# Designing a minibinder against a bacterial antibiotic biosynthesis monooxygenase

A lone tryptophan sits among the mostly polar side chains of this site on a bacterial antibiotic biosynthesis monooxygenase. The surface is largely helical, with a loop and parts of strands alongside. The binder is a helical minibinder of 93 residues, and each variant is made from the best design so far and compared with it. All structures and binding outcomes here are computed predictions, not measurements.

The target sequence is: MMTVITETTLKPGQEQEWDRAFEERIGAAKSQPGWIDAQLLIPEDEPNKRIVVGTWRSRDDWERWHQTSTFQQTREPMNRSTADDGRPEWHQVRAREAMEA

The starting binder is: HTPRERAVQALAERVLREVLARNPGIETADELIAVFDEFYREALAAAEREGLPEEEVAAAVFALELRQAERFLAVHGGPSSPEGRKLERYLTH

The predicted pose of the binder on its target:
Amino acid sequence: MMTVITETTLKPGQEQEWDRAFEERIGAAKSQPGWIDAQLLIPEDEPNKRIVVGTWRSRDDWERWHQTSTFQQTREPMNRSTADDGRPEWHQVRAREAMEA
Amino acid sequence: HTPRERAVQALAERVLREVLARNPGIETADELIAVFDEFYREALAAAEREGLPEEEVAAAVFALELRQAERFLAVHGGPSSPEGRKLERYLTH
Repeated sequence: MMTVITETTLKPGQEQEWDRAFEERIGAAKSQPGWIDAQLLIPEDEPNKRIVVGTWRSRDDWERWHQTSTFQQTREPMNRSTADDGRPEWHQVRAREAMEA
Repeated sequence: HTPRERAVQALAERVLREVLARNPGIETADELIAVFDEFYREALAAAEREGLPEEEVAAAVFALELRQAERFLAVHGGPSSPEGRKLERYLTH
């Protein structure tokens, strides 16, 4: 089980466009093999920043997700609304607790 | 490989070749990204016209984009450069 964390800084005034494209993307990711969960975080002091936290059964499952047409169709609107981003950072999940479903 | 799998690969390779011919002298990650956007759009349009499955064509497009990014980065500072980070984000974020 692996968690990827990605930070993105959006162009001023482009947050709604990025968020719409991300919503479409995450809605499709939920049905991908190996998907476990995801969070989209906005730092309280940085309204133009987005932090994506995604947990997958394996890194290979996350890599295969990028081959899908649904992922690819959102690349352009998300790219043009992005000012900067960091590299994806991979973490082994040592422990995971959640409320019962 | 099936005749459909061969047709998908041939379509993707043909479209990439045509898009690259229209866009010579790629020097920056932003220029390559624009080429990838054009390639994706053109490949899906061709897939629809030729009755080929969208998901198979999208997978072939992605594989070819990874190869093009590797070629570009071999002469533009490698994957850890600012150009490499921008391409990685576009392709995998």

1. Binder F62, in helix 3, rests against target H66 and Q67. Is F62E bad news for binding? Yes, predicted binding suffers badly. The binder no longer settles into a reliable position, so there are no new contacts to read. A short, charged glutamate probably cannot replace the broad surface of an aromatic ring.

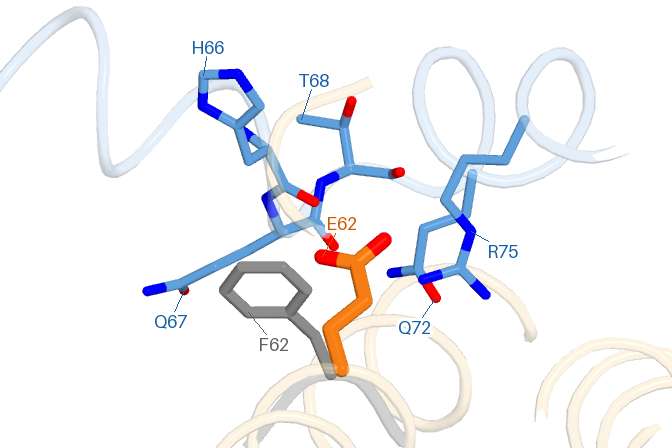
F62E is laid onto the earlier design's pose near target H66, Q67 and Q72, with the old side chain gray, the new one orange and target residues blue. The close-ups each come from a single predicted structure, whose polar contacts are dashed; some don't hold up in repeat predictions, and the text doesn't count them.

2. Does F62L, which puts leucine in place of that same ring beside target H66 and Q67, affect binding? It seems to: predicted binding weakens sharply, and the binder's placement is uncertain. Leucine is hydrophobic too, which suggests that this spot also calls for size or flatness.

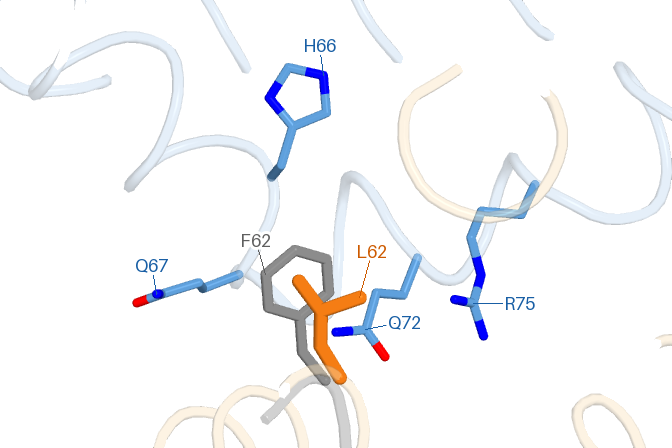
F62L is shown with target H66, Q67, Q72 and R75.

3. Binder A59, also in helix 3, only grazes target Q67 and Q72. Is it true that A59L would impair recognition of the target? True, recognition is predicted to be severely impaired. No dependable complex emerges. Leucine may be too bulky for a place where the helix runs close to the target.

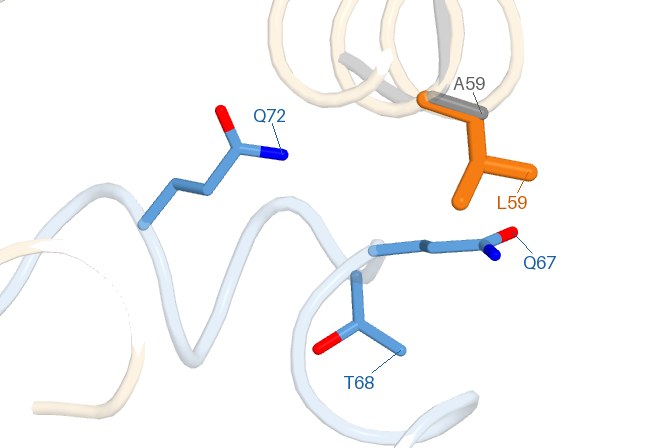
A59L is laid onto the earlier design's pose beside target Q67, T68 and Q72.

4. In helix 4, binder Y90 lies against target R75 and N79. Does Y90K make a stronger binder, a weaker one, or no difference? A weaker one, in the prediction, with no clear docking position. Lysine gives up the ring and brings a positive charge toward the target's arginine, and either could hurt.

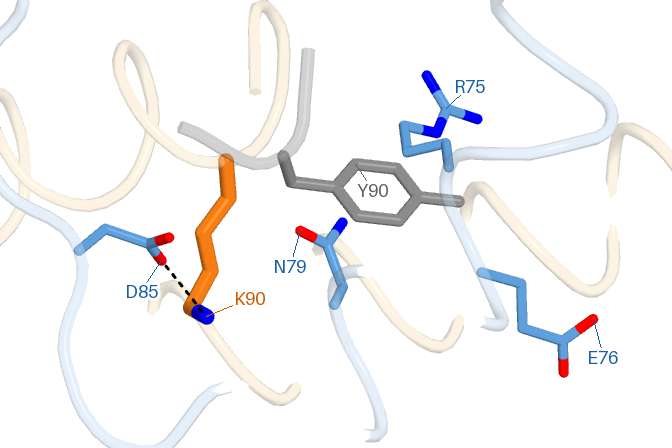
Y90K appears with target R75, E76, N79 and D85.

5. Binder D37, in helix 2, touches the similarly charged target E76. Binder R89, in helix 4, hydrogen bonds to target N79, contacts T82 and forms a salt bridge with D85. What should we expect from D37K with R89P? Binding is likely to be greatly impaired, and the complex is too uncertain to interpret. Lysine should suit a neighboring glutamate, whereas proline tends to disrupt helices, but the pair does not reveal which is responsible.

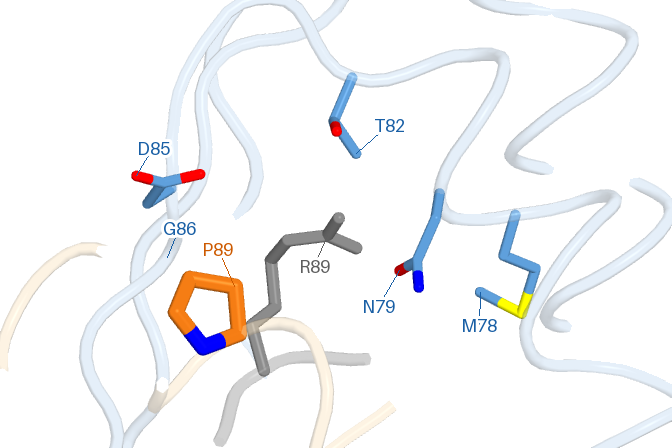
R89P is shown near target N79, T82 and D85.

6. After F62Y, which adds a hydroxyl to the binder's ring beside target H66 and Q67, does the binder attach better than before? Yes, it is predicted to attach better, and this becomes the best design so far. Tyrosine keeps those contacts and also reaches target Q72. It plausibly preserves the flat surface while offering a polar tip suited to the surrounding glutamines.

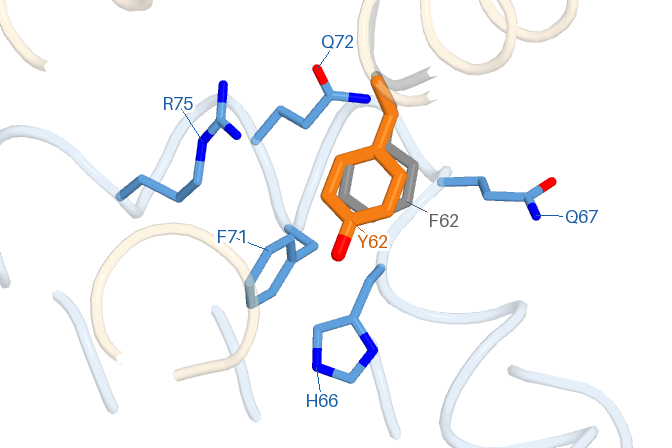
F62Y sits among target H66, Q67, F71, Q72 and R75.

7. Binder L91, in helix 4, makes only glancing contact with target H66, F71 and R75. Does L91F spell trouble for binding? Yes, modelled binding suffers. The larger ring engages those residues no more closely. Binder T92 gains contact with target P88, while binder Y90 loses target N79, so the added bulk may shift its neighbors to no net benefit.

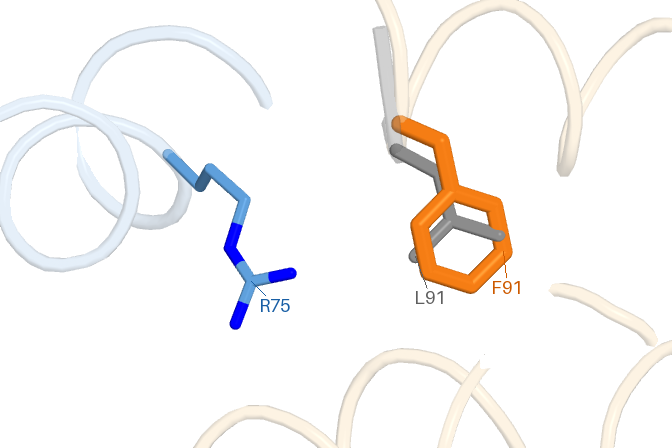
L91F is shown beside target R75.

8. Binder Y90 leans on target R75 and N79. Further along helix 4, T92 touches the target's tryptophan, W62, and hydrogen bonds through its backbone to target H66. Do Y90R and T92S together affect binding? They seem to: computed binding weakens greatly, leaving no trustworthy arrangement. Arginine may repel target R75, and serine lacks threonine's methyl group, though their effects cannot be separated here.

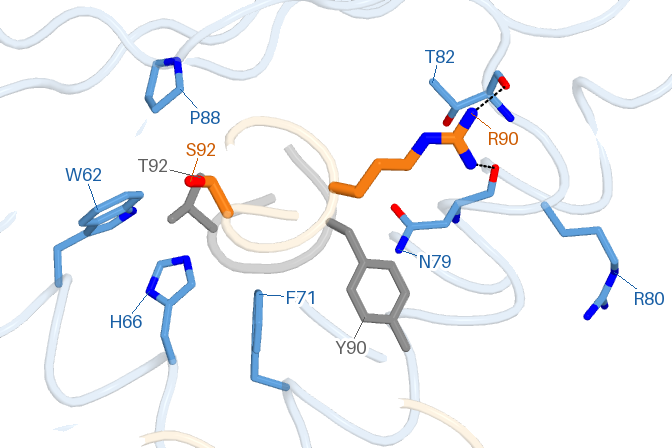
Y90R and T92S appear with target residues including W62, H66, N79 and P88.

9. Binder P82, in helix 4, has no lasting contact with the target, while binder Y90 meets target R75 and N79. Is it true that P82R with Y90A would impair recognition? True, predicted recognition falls steeply, and the binder cannot be placed with confidence. Losing the tyrosine ring is an explanation consistent with Y90K, but P82R may contribute.

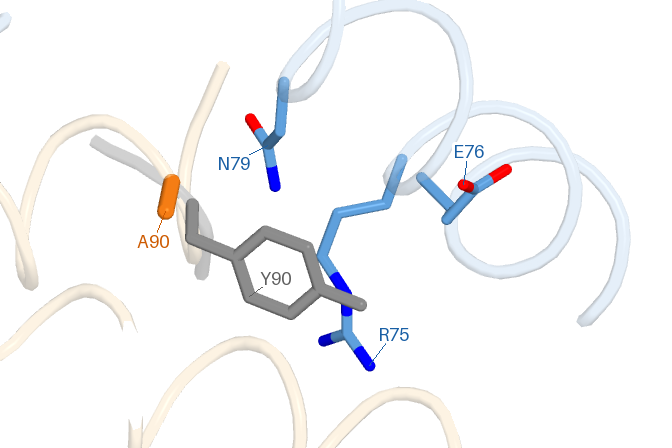
Y90A is shown with target R75, E76 and N79.

10. Binder F36, in helix 2, just brushes target R75. Where does F36Q belong: stronger, weaker or unchanged? Weaker, according to the prediction. Glutamine finds no consistent partner on the target, and binder T92 loses contact with target W62. That distant effect hints that the phenylalanine helps hold the binder's own helices in position.

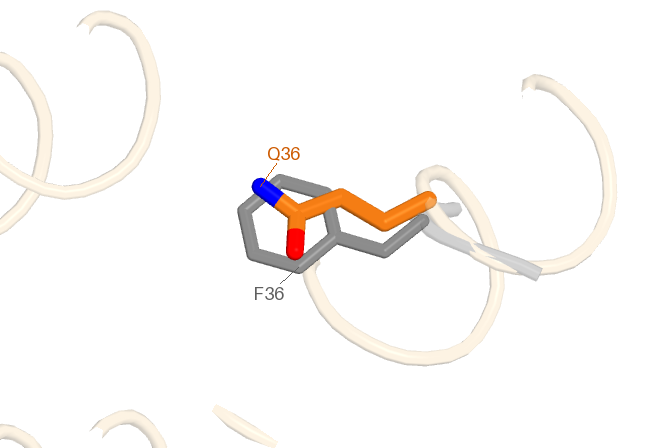
F36Q is shown with no target residue close enough to be drawn.

11. Binder S80, in a loop, makes no regular contact with the target, and in the best design so far binder R89 simply rests on target D85. After S80D and R89S, does the binder attach better? Yes, modelled attachment improves, and both substitutions are carried forward. Binder D80 forms a salt bridge with target R87. Binder S89 stays against target D85 and hydrogen bonds to it, as binder H93 now does too. Both the charge pairing and the closer polar fit could help, so neither substitution gets sole credit.

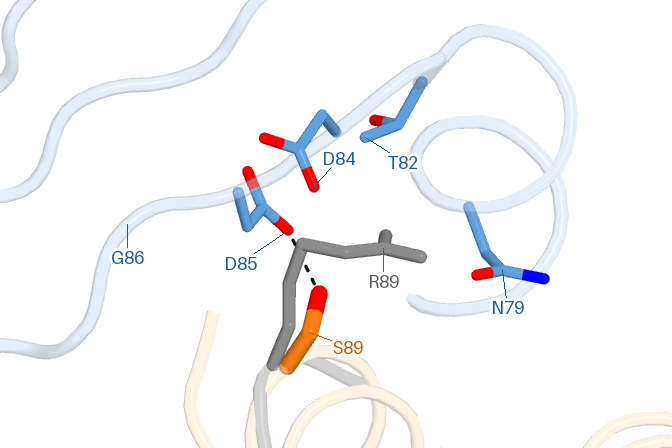
R89S appears near target N79, T82, D85 and G86.

12. The binder's last residue, H93, touches target T6, D85 and P88. It hydrogen bonds to target D85 and the backbone of G86, and through its own backbone to target R25. What is the expected outcome of H93N? Binding is likely comparable, and the substitution is not kept. Asparagine retains only the links to T6 and R25, while binder E88 gains contact with target P88. The lost interactions may matter little, or the new one may offset them.

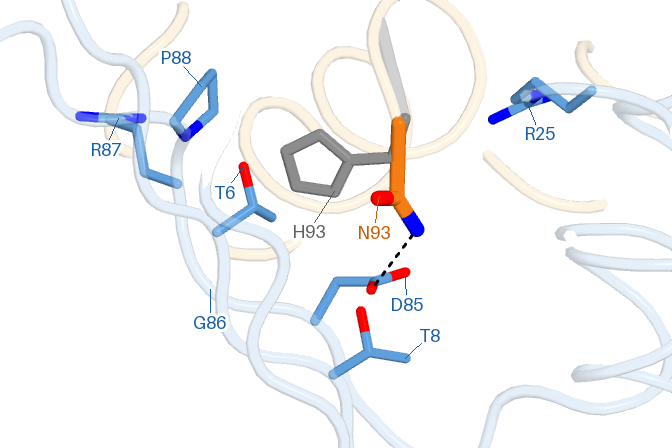
H93N is shown among target T6, R25, D85, G86 and P88.

13. Binder D80 pairs with the charge of target R87, and binder T92 meets target W62 and H66. Are D80F and T92Y together bad news for binding? Yes, predicted binding suffers. F80 touches R87 without a salt bridge, and binder P79 loses its backbone hydrogen bond to that arginine. Y92 keeps threonine's interactions and adds packing against H66, while binder E88 reaches target P88. The extra contact apparently fails to repay the lost polar bonds, although either substitution could be at fault.

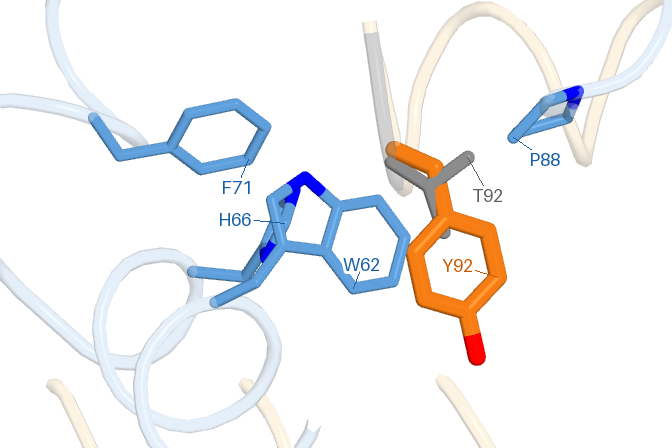
T92Y is shown with target W62, H66, F71 and P88.

14. Binder D37 sits against target E76, and binder Y62 against target H66, Q67 and Q72. Does combining D37K and Y62H change binding? It seems to: expected binding is far weaker, with no well-defined complex. Histidine's smaller, more polar ring may cover this patch poorly, in line with the other results at binder position 62. However, D37K has now appeared in two unfavorable pairs and cannot be cleared.

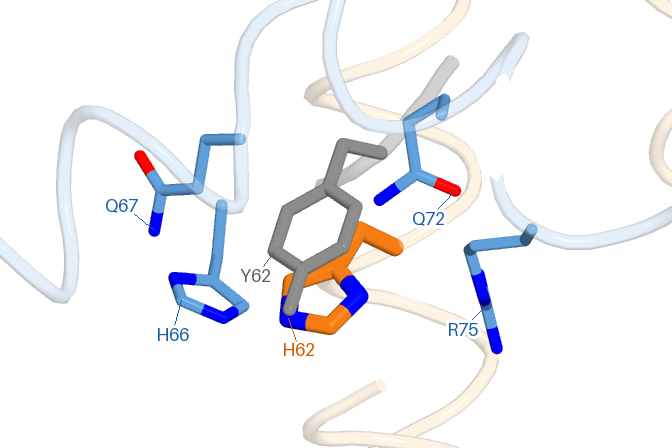
Y62H appears beside target H66, Q67, Q72 and R75.

15. Is it true that T92D, which replaces the binder's threonine next to target W62 and H66, would impair recognition? True, and the predicted loss is large. The backbone hydrogen bond to H66 survives, but the tryptophan contact disappears, as does a hydrogen bond from binder Y40 to target Q73. Aspartate is costly to pull out of water and probably makes a poor neighbor for the tryptophan's nonpolar surface.

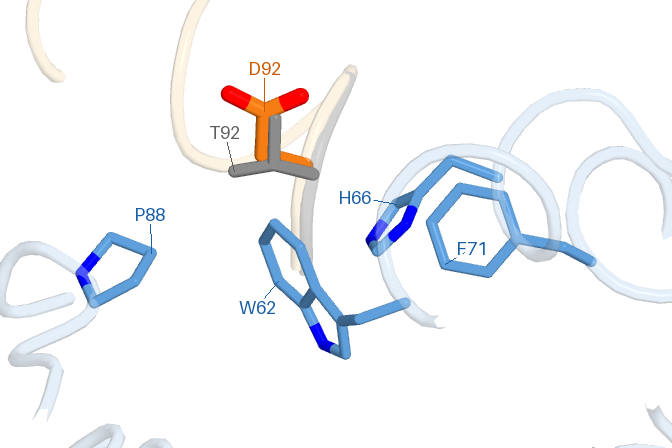
T92D is shown near target W62, H66, F71 and P88.

16. Binder A59 now shares a backbone-to-backbone hydrogen bond with target Q67, and binder T92 still meets target W62 and H66. Do A59I and T92I give a stronger binder, a weaker one, or no change? The prediction is a weaker binder. I92 keeps its backbone bond and contacts target W62, H66 and P88, but I59 loses its bond and only skims Q67. As with A59L, bulk may hold helix 3 away from the target, though the effect of T92I alone is unknown.

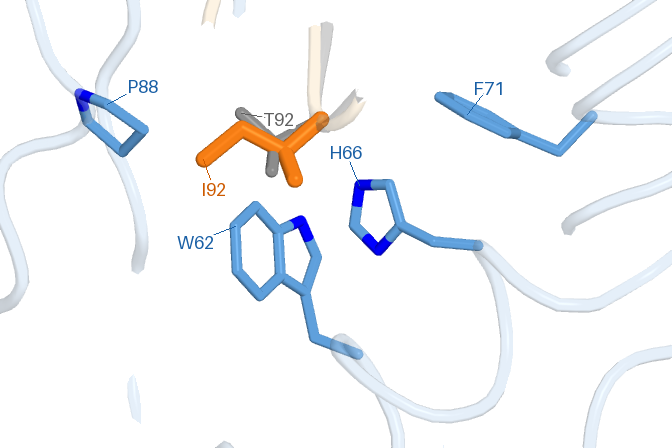
T92I appears with target W62, H66, F71 and P88.

17. In helix 2, binder Y40 lies against target Q72 and Q73 and hydrogen bonds to Q73 and the backbone of target S69. How is Y40F expected to compare? Binding is likely improved, making this the best design so far. Phenylalanine gives up the hydrogen bonds and nestles against S69, Q72 and Q73. Perhaps those bonds do not repay the cost of burying a hydroxyl, and the plain ring fits more comfortably.

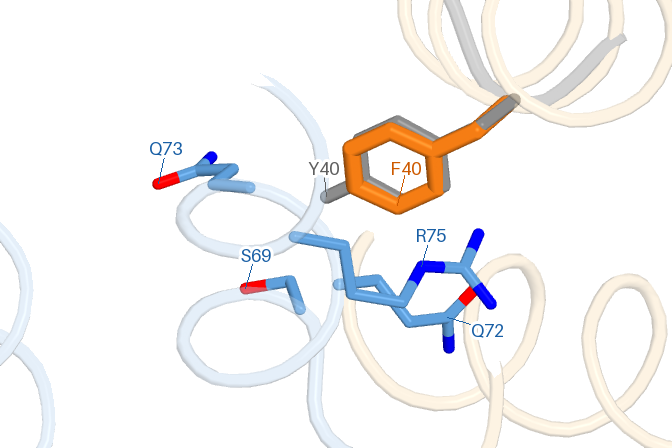
Y40F is shown with target S69, Q72, Q73 and R75.

18. Binder I33, also in helix 2, scarcely reaches target N79. Does the binder attach better after I33Y? No, it is predicted to attach much less well. Tyrosine contacts target R75, E76 and N79, hydrogen bonding to N79 and to the backbones of the others. Binder R85 gains contact with target R87, and binder Y90 gains a backbone bond to N79. Yet Y90 leaves R75, and binder E55 and H93 lose hydrogen bonds to target S69 and D85, respectively. The large ring may win its contacts by displacing the rest of the interface.

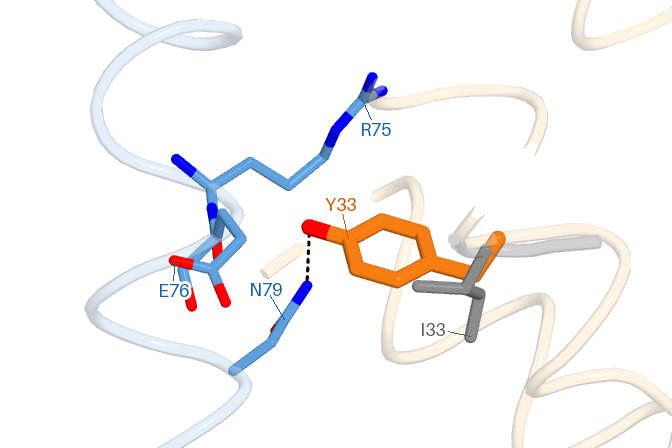
I33Y appears beside target R75, E76 and N79.

19. Binder E65, in helix 3, forms a salt bridge with target R75. Is E65T bad news for binding? Yes, computed binding suffers heavily. Threonine has no stable contact with the target. Along the same helix, E55 loses a hydrogen bond to target S69, A59 its backbone bond to target Q67, and Y62 its contact with target Q72. Target E76 gains a salt bridge with binder R41 but also lies close to the like charge of binder D37. The E65 bridge probably helps anchor all of helix 3.

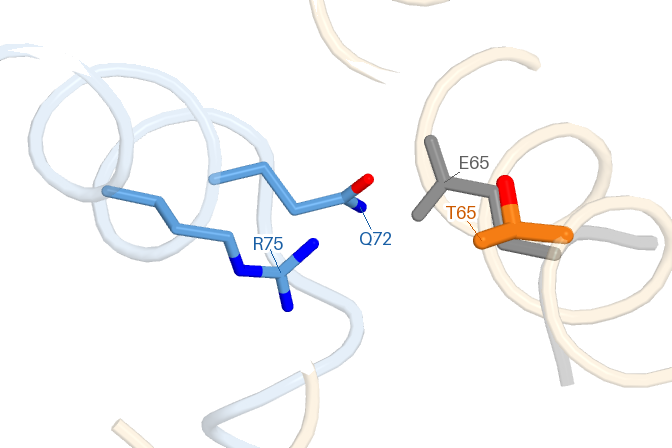
E65T is shown with target Q72 and R75.

The best design overall is variant 17, which carries Y40F, F62Y, S80D and R89S. It is predicted to bind far better than the starting design, and its interface is modelled with confidence.

Its sequence is: HTPRERAVQALAERVLREVLARNPGIETADELIAVFDEFFREALAAAEREGLPEEEVAAAVYALELRQAERFLAVHGGPDSPEGRKLESYLTH

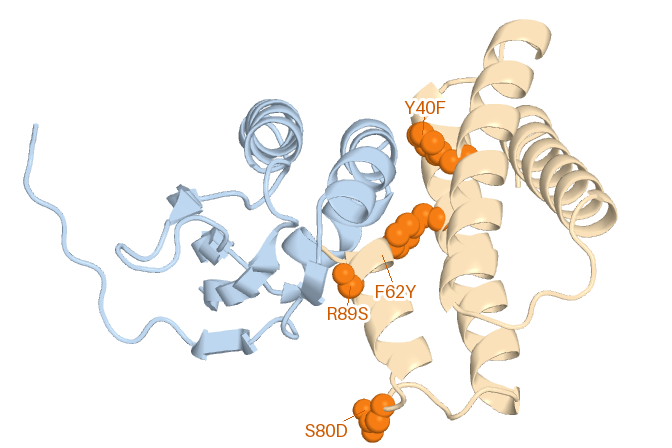
The whole final complex has the target in pale blue and the binder in pale orange, with side chains that differ from the start as orange spheres.

So what does this target want from a binder? The predictions favor aromatic rings laid against its polar, helical surface. Binder position 40 prefers phenylalanine to tyrosine against target S69, Q72 and Q73, while position 62 prefers tyrosine against target H66, Q67 and Q72. The value of a hydroxyl therefore depends on the spot. At binder position 90, tyrosine beside target R75 and N79 fares better than lysine.

They also favor acidic partners for the target's arginines, most clearly binder E65 facing target R75. Binder D80 and E88 face target R87, with D80 supported as part of a pair with the small, polar S89. Binder E54 and E55 hydrogen bond to target S69, though neither is varied here. Alanine suits the close backbone approach at binder position 59, and uncharged threonine at 92 suits the tryptophan. The terminal position accepts either histidine or asparagine.

The changes to avoid in the binder, going by these predictions, are a smaller side chain at 62, a negative charge at 92, loss of the acid at 65, and added bulk at 33, 59 or 91. Even F36, which hardly meets the target, is better left hydrophobic. A new contact appears most useful when the rest of the interface can stay in place.